# Recognition of Ribose-5-Phosphate Isomerase by an Antibody Fv

The target was ribose-5-phosphate isomerase from Chlorobiales, possibly a single domain of the protein.

Target sequence: MTMKIAVGSDHAGFEFKKTVVAWLEAHGYEVEDMGPHNEESVDYPDYAHHVGRAVAGGHCDSGVLLCGTGIGVSVAANKIKGVRAALACNPEFATLARQHNNANILCMPARFTNRETIEQCLHNWFEASFEGGRHERRVNKIEPCCKVNS

Starting antibody, with heavy chain (HC) and light chain (LC) variable domains each numbered sequentially: VH: EVQLVESGGGLVQPGGSLRLSCAASGFTERGPNMNWVRQAPGKGLEWVSYITYRIGITYYADSVKGRFTISRDNAKNSLYLQMNSLRAEDTAVYYCARMNPYIVDGDYGPALDYWGQGTLVTVSS VL: DIVMTQSPLSLPVTPGEPASISCRSSQSLQIDVGLNDLDWYLQKPGQSPQLLIYLASNRASGVPDRFSGSGSGTDFTLKISRVEAEDVGVYYCMQILQDDTFGQGTRLEIK

A model of the two together, with the target as the first chain:
């Protein structure tokens, strides 16, 4: 079963989104490029939400989002029920987001980075697996519980 | 063909526990997100809980939070509902249901497209 | 929480005549332009629920074209153009992405 990866950005992330798509395809992943498809100014939450819904609902196995700093797409994606988006500005953060935090969407800056860092973050993200154990108990607290829950 | 089969229902006293199972088969795609929905005798449908496939994010109805735990074993294609501190109000037929990630105009919109036949839980002295 | 309110709660219908069921939500169910998180289910007597309509207006596989859904935002309608005996049961609206709630159900009966 080939993994399907949702990809999106705002206009600031458009060029590096193409790098992400090319990398994913070269490494055997199926890509759903949610846009944008040109550099015209767009609202980053629209694309963060598209990727978020695709991953949370099970259409895609994981997601990659870019904007200028990566912060906006991370904030917006995390509003979608079923998303754990992680902002990774370096490859070690991409590894740990998977290993310790069981994140399902990788968010990266487009303006404070380079191609080599982007590709290494992608490599580390897709090579890492959730470690479970003590991390499992902690990550299960990420989604809010009911008002009367202990 | 997709099949969902619930089991583990029965009679239990208030304050007791039960563990429901849902065996899933016939998926030809990625494993789906899964739900529990219940229906008290003579009443309407009430959503209980859902769990995502890949990383297992869970959500619960307010009426069951802290008492019920949804889980899944993807290797066995099985869904579970651990029900603790049961109350008379929990008496219902419990269904498991598959979330299908429909795509409309390039965006995602899920719905519960396959349902099991249900298993009856009766909480009574 | 989002409250889903159906009307009528009981709907006696003569075979061959149209039927219409309303569902109103306490908050907008719009998730994108033209996309609303509202589904319709039918539970026939003695059976499990079955999906009829997803995303307000899309018929699920195998659902006859006499069933149609419409509406947006907070007001939604399920229509049956010509009711048949096999359509008897309880109809539920539901939304799943924003909050996981069913309406209280509309019992359709042949009179």

All structures and binding changes described here were computed with a structure prediction model, and none were measured in the laboratory.

## 1. HC arginine 30 to isoleucine, with HC tyrosine 59 to arginine

The double mutant carrying HC arginine 30 to isoleucine and HC tyrosine 59 to arginine was classified, by prediction, as strongly affinity-reducing. In the baseline, HC Arg30, in CDR-H1, formed a salt bridge with target Asp61 despite lying near the like-charged target Lys4. HC Tyr59, in CDR-H2, packed against target Lys81 and Glu143 and hydrogen-bonded to the backbone of target Gly82. The variant could not be placed reliably, so its new contacts are unknown. Isoleucine carries no charge to pair with Asp61, which probably contributed. The baseline was unchanged.

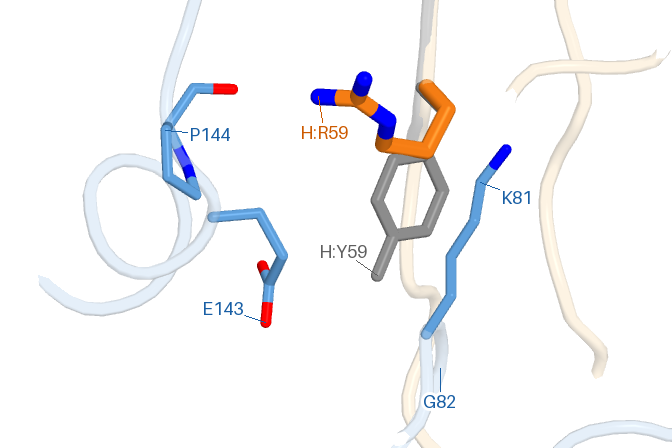
HC tyrosine 59 to arginine, laid onto the earlier design's pose, with the old side chain in gray, the new one in orange and target residues Lys81, Gly82, Glu143 and Pro144 in blue. Throughout, dashed lines are the polar contacts of just the one model drawn; some don't hold up in repeat predictions, and the text doesn't count them.

## 2. HC methionine 99 to threonine, with LC isoleucine 31 to aspartate

The variant combining HC methionine 99 to threonine with LC isoleucine 31 to aspartate was scored, and the predicted verdict was detrimental. HC Met99, in CDR-H3, had only grazed target Gly57, and threonine lost even that. LC residue 31, in CDR-L1, stayed at the margin of target Arg53 before and after. The larger changes lay nearby. LC Asp32 took over the salt bridge to Arg53 from HC Asp107, and LC Asp99 replaced LC Asp100 as the partner of target Lys81. HC Tyr108 also lost its packing on target Ala54. The salt bridges were exchanged rather than added, which may be why the extra acid brought no benefit. The substitutions were not carried forward.

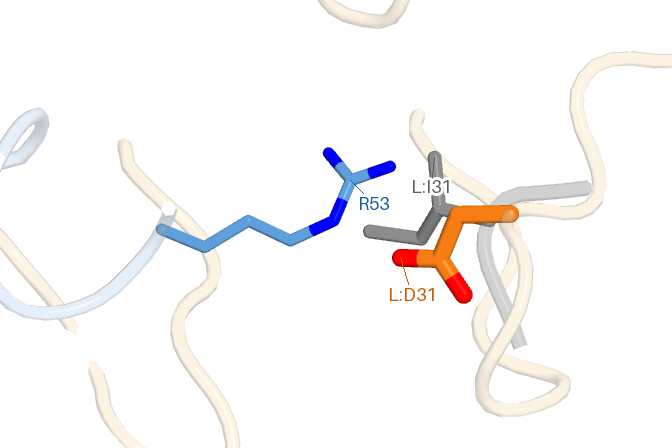
LC isoleucine 31 to aspartate, with target residue Arg53.

## 3. HC isoleucine 57 to threonine, with HC aspartate 107 to glutamate

Predicted affinity after HC isoleucine 57 to threonine and HC aspartate 107 to glutamate stood far below that of the baseline. HC Ile57, in CDR-H2, had packed against target Gly82, Val83, Arg84 and Glu143. HC Asp107, in CDR-H3, had formed a salt bridge with target Arg53. No dependable pose emerged for the variant, so the fate of these contacts is unknown. Threonine is more polar than isoleucine and probably suits the packing role less well. Glutamate keeps the negative charge but is longer, and its share of the loss cannot be separated. The baseline stood.

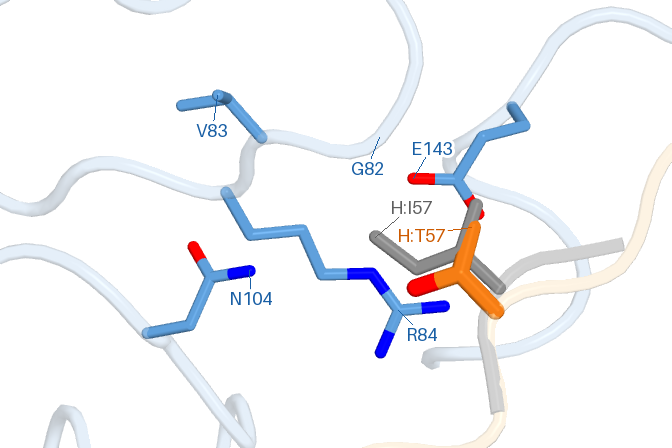
HC isoleucine 57 to threonine, laid onto the earlier design's pose, with target residues Gly82, Val83, Arg84, Asn104 and Glu143.

## 4. HC asparagine 33 to aspartate, with HC tyrosine 108 to alanine

When HC asparagine 33 to aspartate and HC tyrosine 108 to alanine were introduced into the baseline, predicted binding to the target declined sharply. The side chain of HC Asn33, in CDR-H1, had hydrogen-bonded to the backbone of target Ala56. HC Tyr108, in CDR-H3, had packed on target Arg53, Ala54 and His59. The model did not settle on a trustworthy arrangement for the variant. Alanine offers much less surface than tyrosine, so lost packing is a plausible contributor, but the aspartate may have mattered as much. Neither substitution was retained.

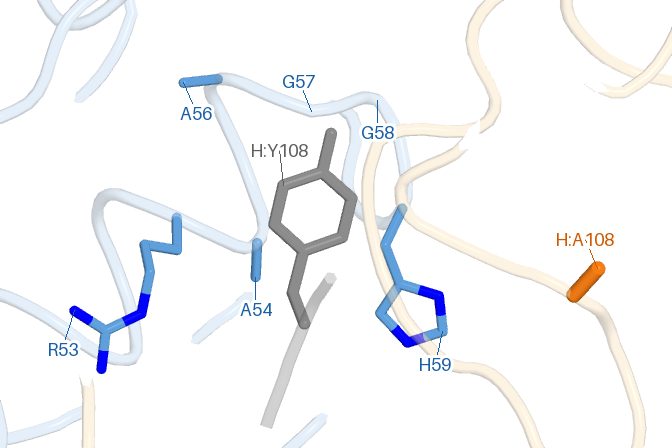
HC tyrosine 108 to alanine, laid onto the earlier design's pose, with target residues Arg53, Ala54, Ala56, Gly57, Gly58 and His59.

## 5. HC isoleucine 103 to arginine, with HC tyrosine 108 to leucine

Relative to the baseline, HC isoleucine 103 to arginine together with HC tyrosine 108 to leucine greatly weakened the predicted association with the target. Both residues belong to CDR-H3. HC Ile103 had packed on target His59, and HC Tyr108 on target Arg53, Ala54 and His59. Again, the variant's own contacts could not be read with confidence. Arginine put a positive charge where a hydrophobic side chain had been, close to a region containing target Arg53, and this probably counted against it. The pair does not show how leucine 108 would fare alone. The baseline remained as before.

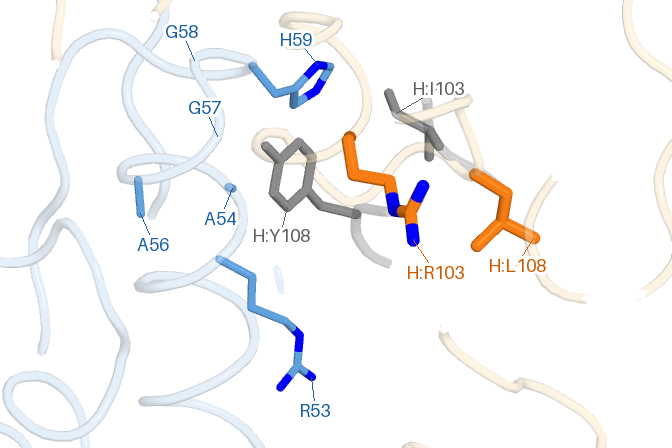
HC tyrosine 108 to leucine and HC isoleucine 103 to arginine, laid onto the earlier design's pose, with target residues Arg53, Ala54, Ala56, Gly57, Gly58 and His59.

## 6. HC glycine 109 to leucine, with LC glutamine 98 to tryptophan

The double mutant carrying HC glycine 109 to leucine and LC glutamine 98 to tryptophan was classified, by prediction, as affinity-enhancing. Neither original residue, one in CDR-H3 and the other in CDR-L3, had a steady target contact. The replacements came only marginally close to target Arg53 and Lys81, respectively. Elsewhere, HC Tyr108 gained hydrogen bonds to target Glu32 and His59 but lost its packing on Arg53. HC Pro101 moved from target Gly58 to Gly57, and HC Ile103 left His59. These mixed contacts do not clearly explain the improvement, nor which substitution produced it. Both were carried forward into a new baseline.

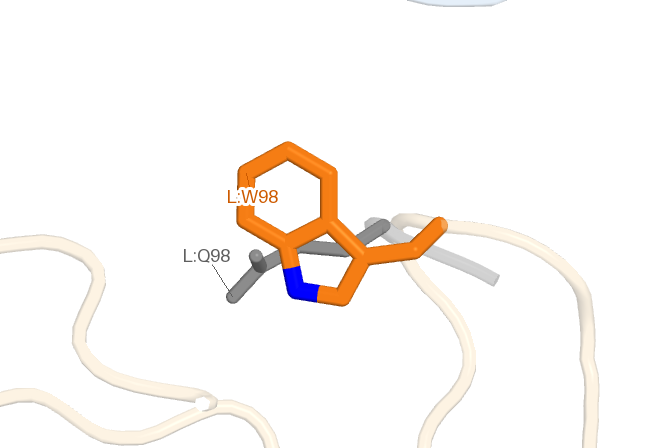
LC glutamine 98 to tryptophan, with no target residue close enough to be drawn.

## 7. HC asparagine 33 to proline, with LC aspartate 100 to serine

The variant combining HC asparagine 33 to proline with LC aspartate 100 to serine was scored, and the predicted verdict was strongly detrimental. HC Pro33 packed on target Gly57 and Gly58 but lost the hydrogen bond that asparagine had made to the backbone of target Ala56. In CDR-L3, LC Ser100 kept a hydrogen bond to target Lys81 in place of the aspartate's salt bridge. HC Leu109 gained packing on target Arg53, while HC Arg30 lost a hydrogen bond to the backbone of target Thr2. The loss of polar and charged pairing probably outweighed the added packing. The baseline kept Asn33 and Asp100.

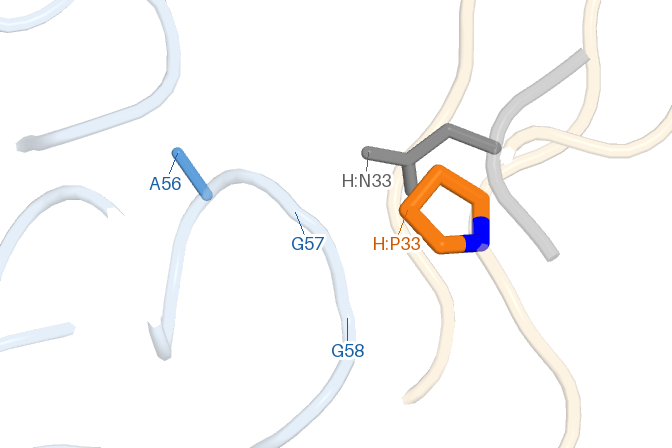
HC asparagine 33 to proline, with target residues Ala56, Gly57 and Gly58.

## 8. HC isoleucine 55 to glycine, with LC aspartate 99 to threonine

Predicted affinity after HC isoleucine 55 to glycine and LC aspartate 99 to threonine stood far below that of the baseline. HC residue 55, in CDR-H2, kept its backbone hydrogen bond to target Asn102, but glycine lost the packing of isoleucine on target Asn102 and Asn104. In CDR-L3, LC Asp99 had packed on target Lys147, and threonine made no lasting contact. New packing of HC Tyr108 on target Glu32 did not compensate. Glycine has no side chain to fill the space, a likely part of the loss, though the light-chain change may have contributed. Neither was adopted.

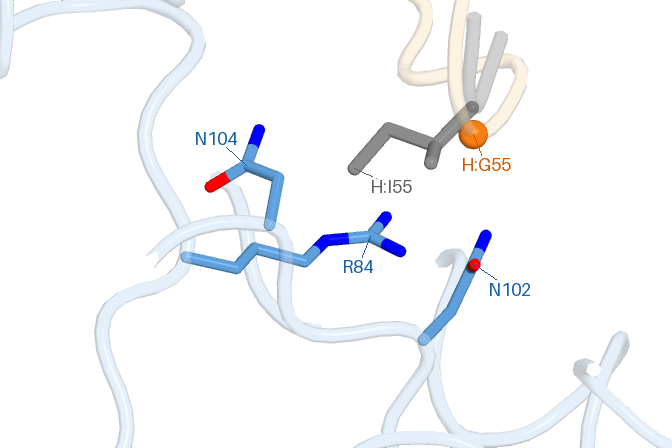
HC isoleucine 55 to glycine, with target residues Arg84, Asn102 and Asn104.

## 9. HC arginine 54 to tyrosine, with HC isoleucine 55 to threonine

When HC arginine 54 to tyrosine and HC isoleucine 55 to threonine were introduced into the baseline, predicted binding declined sharply. HC Arg54, in CDR-H2, had both packed on and formed a salt bridge with target Asp61. Tyrosine still packed there, and on target Met3, but without the salt bridge. HC Thr55 kept the backbone hydrogen bond to target Asn102 and the packing on Asn104, but not the packing on Asn102. HC Tyr50 also lost its packing on target Lys81. The missing positive charge opposite Asp61 is a probable factor, though not an isolated one. The baseline was left as it was.

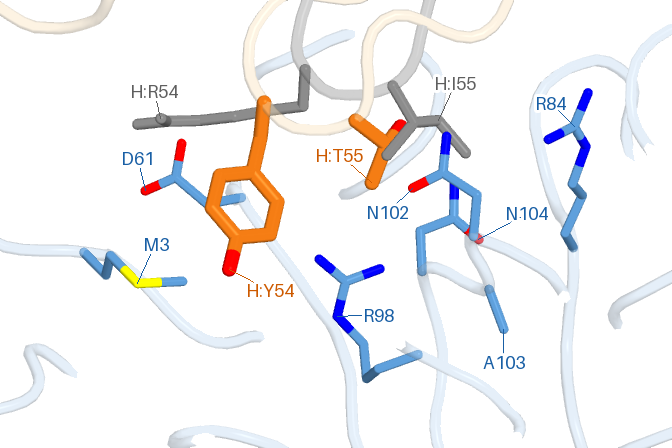
HC isoleucine 55 to threonine and HC arginine 54 to tyrosine, with target residues Met3, Asp61, Arg84, Arg98, Asn102, Ala103 and Asn104.

## 10. HC glycine 106 to serine, with HC tyrosine 108 to arginine

Relative to the baseline, HC glycine 106 to serine together with HC tyrosine 108 to arginine greatly weakened the predicted association with the target. HC Tyr108 had hydrogen-bonded to target Glu32 and His59 and packed on target Met34, Ala54 and His59. HC Arg108 held no stable contact. HC Ser106 lost glycine's slight approach to target Met34 and His50. HC Asp107, between them, lost its salt bridge with target Arg53. HC Tyr102 and HC Ile103 gained packing on Arg53 and His59, respectively. Arginine 108 would be expected to repel the like-charged Arg53, which may have helped displace this part of CDR-H3. Both substitutions were dropped.

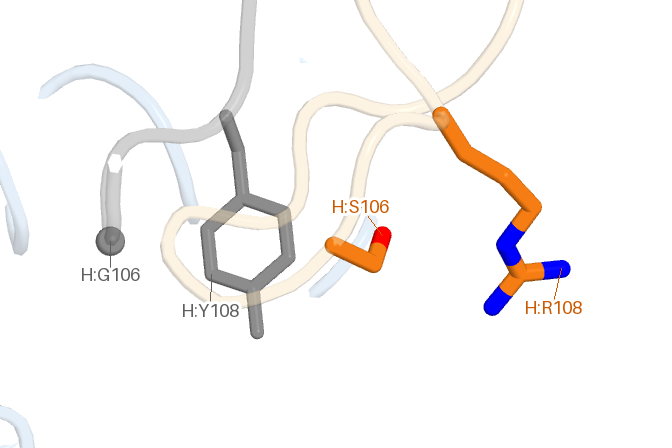
HC tyrosine 108 to arginine and HC glycine 106 to serine, with the old binder laid onto the new pose and no target residue close enough to be drawn.

## 11. HC asparagine 33 to leucine, with HC isoleucine 55 to threonine

The double mutant carrying HC asparagine 33 to leucine and HC isoleucine 55 to threonine was classified, by prediction, as affinity-reducing. HC Leu33 packed on target Gly57 but could not reproduce asparagine's side-chain hydrogen bond to the backbone of target Ala56. HC Thr55 again kept its backbone hydrogen bond to target Asn102 and its packing on Asn104, while losing the packing on Asn102. HC Ile57 also lost contact with target Gly82. A nonpolar side chain cannot meet the polar demand at position 33, a likely contributor here. The baseline did not change.

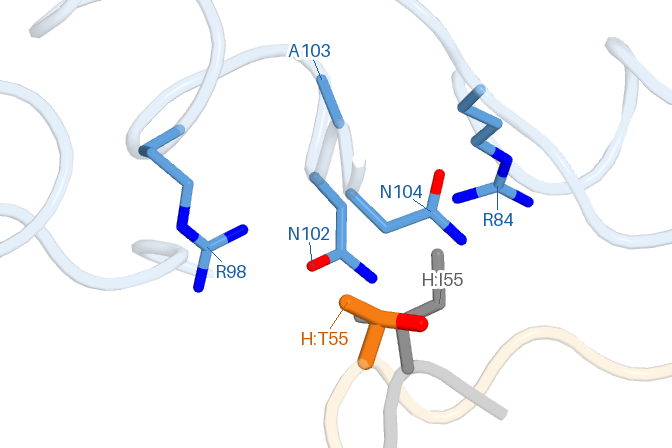
HC isoleucine 55 to threonine, with target residues Arg84, Arg98, Asn102, Ala103 and Asn104.

## 12. HC tyrosine 108 to valine, with LC aspartate 32 to glutamate

The variant combining HC tyrosine 108 to valine with LC aspartate 32 to glutamate was scored, and the predicted verdict was beneficial. HC Val108 gave up tyrosine's hydrogen bonds to target Glu32 and His59 and its packing on Met34. It packed instead on target Arg53, Ala54 and His59. HC Ile103 regained packing on His59, HC Tyr59 gained packing on target Gly82, and HC Pro101 moved from target Gly57 back to Gly58. In CDR-L1, LC Glu32 only skirted target His50. The compact, nonpolar valine may have let more of CDR-H3 pack, but the glutamate's share is unknown. Both substitutions entered the baseline.

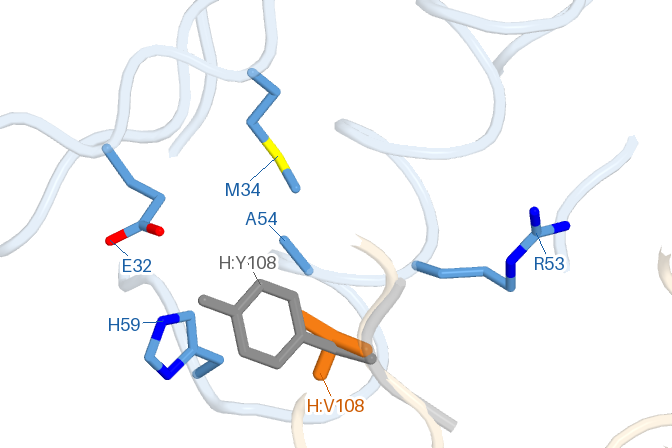
HC tyrosine 108 to valine, with target residues Glu32, Met34, Arg53, Ala54 and His59.

## 13. HC asparagine 33 to proline, with LC isoleucine 96 to glutamine

Predicted affinity after HC asparagine 33 to proline and LC isoleucine 96 to glutamine stood below that of the baseline. HC Pro33 packed on target Gly58, but the hydrogen bond to the backbone of target Ala56 was gone. LC Gln96, in CDR-L3, gained a backbone hydrogen bond to target Lys81. The whole pose shifted. HC Ile57 left target Gly82 and Glu143 for Asn102, and HC Tyr59 lost its hydrogen bond to the backbone of Gly82. HC Arg54 and HC Ile55 found new contacts at target Met1 and Arg98. Proline's inability to replace asparagine's polar side chain probably contributed. The baseline was retained.

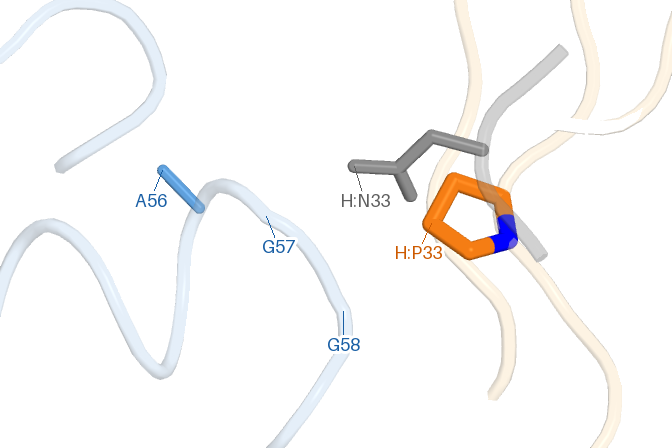
HC asparagine 33 to proline, with target residues Ala56, Gly57 and Gly58.

## 14. HC valine 108 to tyrosine, with HC aspartate 113 to leucine

When HC valine 108 to tyrosine and HC aspartate 113 to leucine were introduced into the baseline, predicted binding declined sharply. HC Tyr108 recovered the hydrogen bonds to target Glu32 and His59 and packed on Glu32, Met34, Ala54 and His59. Packing on target Arg53 was lost, as was that of HC Ile103 on His59. HC residue 113, late in CDR-H3, touched nothing on the target before or after. The contacts therefore do not account for the size of the loss, and an indirect effect of leucine 113 cannot be excluded. Valine 108 and aspartate 113 stayed.

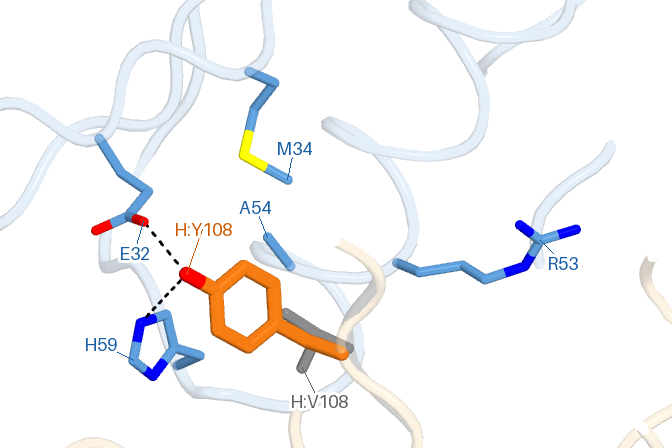
HC valine 108 to tyrosine, with target residues Glu32, Met34, Arg53, Ala54 and His59.

## 15. HC isoleucine 55 to valine, with LC isoleucine 96 to glutamine

Relative to the baseline, HC isoleucine 55 to valine together with LC isoleucine 96 to glutamine did not appreciably alter the predicted association with the target. HC Val55 kept both the backbone hydrogen bond to target Asn102 and the packing on Asn102 and Asn104. LC Gln96 again gained a backbone hydrogen bond to target Lys81. HC Asp107 added packing on target Arg53, while HC Lys65, in the framework, lost its hydrogen bond to the backbone of target Cys145. Valine is slightly smaller than isoleucine but equally nonpolar, which probably explains the preserved contacts. The pair was not carried forward.

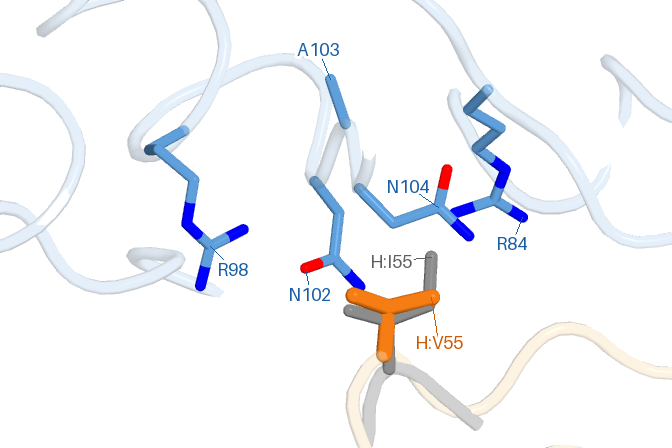
HC isoleucine 55 to valine, with target residues Arg84, Arg98, Asn102, Ala103 and Asn104.

## 16. HC isoleucine 57 to leucine, with HC isoleucine 103 to valine

The double mutant carrying HC isoleucine 57 to leucine and HC isoleucine 103 to valine was classified, by prediction, as affinity-reducing. HC Ile57 had packed on target Gly82, Arg84 and Glu143, whereas leucine kept only Arg84. HC Val103 still packed on target His59. The visible loss therefore lay at position 57, where leucine's different shape probably fitted less well, although a cost from the smaller valine cannot be ruled out. Both isoleucines remained in the baseline.

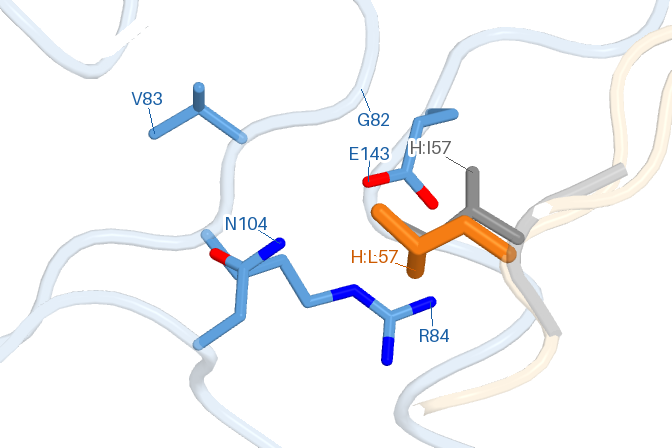
HC isoleucine 57 to leucine, with target residues Gly82, Val83, Arg84, Asn104 and Glu143.

## 17. HC isoleucine 57 to methionine, with LC glutamate 32 to glycine

The variant combining HC isoleucine 57 to methionine with LC glutamate 32 to glycine was scored, and the predicted verdict was strongly detrimental. HC Met57 packed on target Gly82, Val83 and Arg84 but lost Glu143. LC Gly32 lost glutamate's marginal approach to target His50, and HC Asp107 lost its packing on the same histidine. These modest changes do not fully explain so large a decline, and the two substitutions cannot be separated. The baseline was kept.

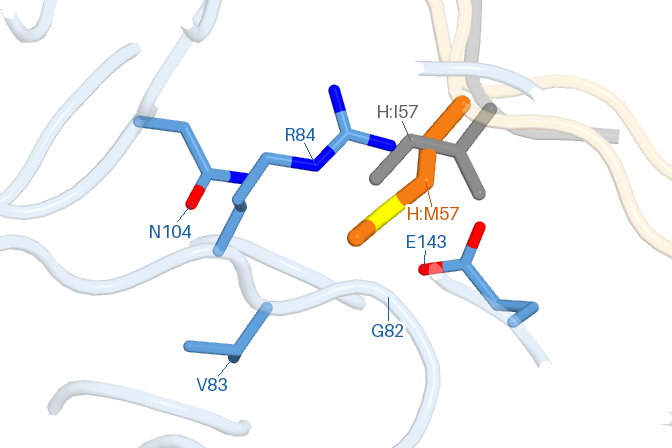
HC isoleucine 57 to methionine, with target residues Gly82, Val83, Arg84, Asn104 and Glu143.

## The best design

The best design overall was the baseline established in trial 12. It carried HC tyrosine 108 to valine, HC glycine 109 to leucine, LC aspartate 32 to glutamate and LC glutamine 98 to tryptophan. Its predicted binding was far stronger than that of the starting antibody, with moderate confidence in the modelled interface.

Final design: VH: EVQLVESGGGLVQPGGSLRLSCAASGFTERGPNMNWVRQAPGKGLEWVSYITYRIGITYYADSVKGRFTISRDNAKNSLYLQMNSLRAEDTAVYYCARMNPYIVDGDVLPALDYWGQGTLVTVSS VL: DIVMTQSPLSLPVTPGEPASISCRSSQSLQIEVGLNDLDWYLQKPGQSPQLLIYLASNRASGVPDRFSGSGSGTDFTLKISRVEAEDVGVYYCMQILWDDTFGQGTRLEIK

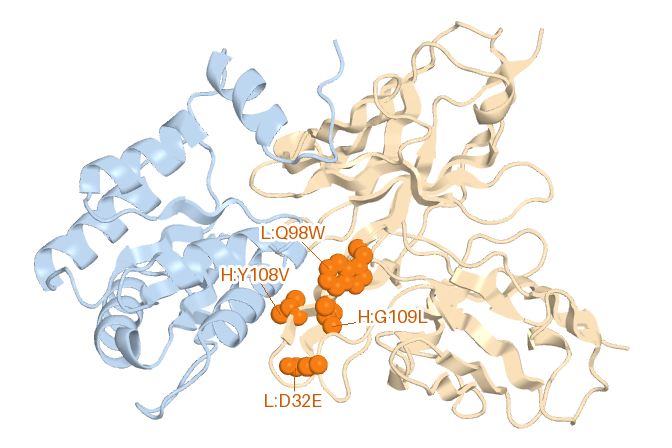
The whole final complex, with the target in pale blue, the binder in pale orange and the side chains that differ from the start as orange spheres.

## What this target wants from a binder

The predictions favor a heavy-chain-dominated interface with charged pairs around a nonpolar core. Because every trial changed two residues, each lesson below is provisional.

At HC position 33, they favor asparagine, whose side chain reaches the backbone of target Ala56. Aspartate, leucine and proline all appeared in weaker pairs.

In CDR-H2, they favor a branched nonpolar side chain at position 55, beside target Asn102 and Asn104. Valine was tolerated, while glycine and threonine appeared only in losing pairs. Position 57 seems stricter: isoleucine outperformed the pairs containing threonine, leucine or methionine. Tyrosine 59 is worth keeping for its contacts around target Lys81 and Gly82, though only arginine was tried there.

Charge should complement the target. The predictions favor HC Arg30 and Arg54 facing target Asp61, HC Asp107 facing Arg53, and LC Asp100 facing Lys81. Adding acids nearby is no sure gain, since they may merely exchange partners.

In CDR-H3, the predictions favor a nonpolar residue at 103, against target His59, and valine at 108, near Arg53, Ala54 and His59. Arginine is best avoided at both. Leucine 109 and LC Trp98 came with a gain that their contacts do not clearly explain, so they are better kept together than treated as a general rule.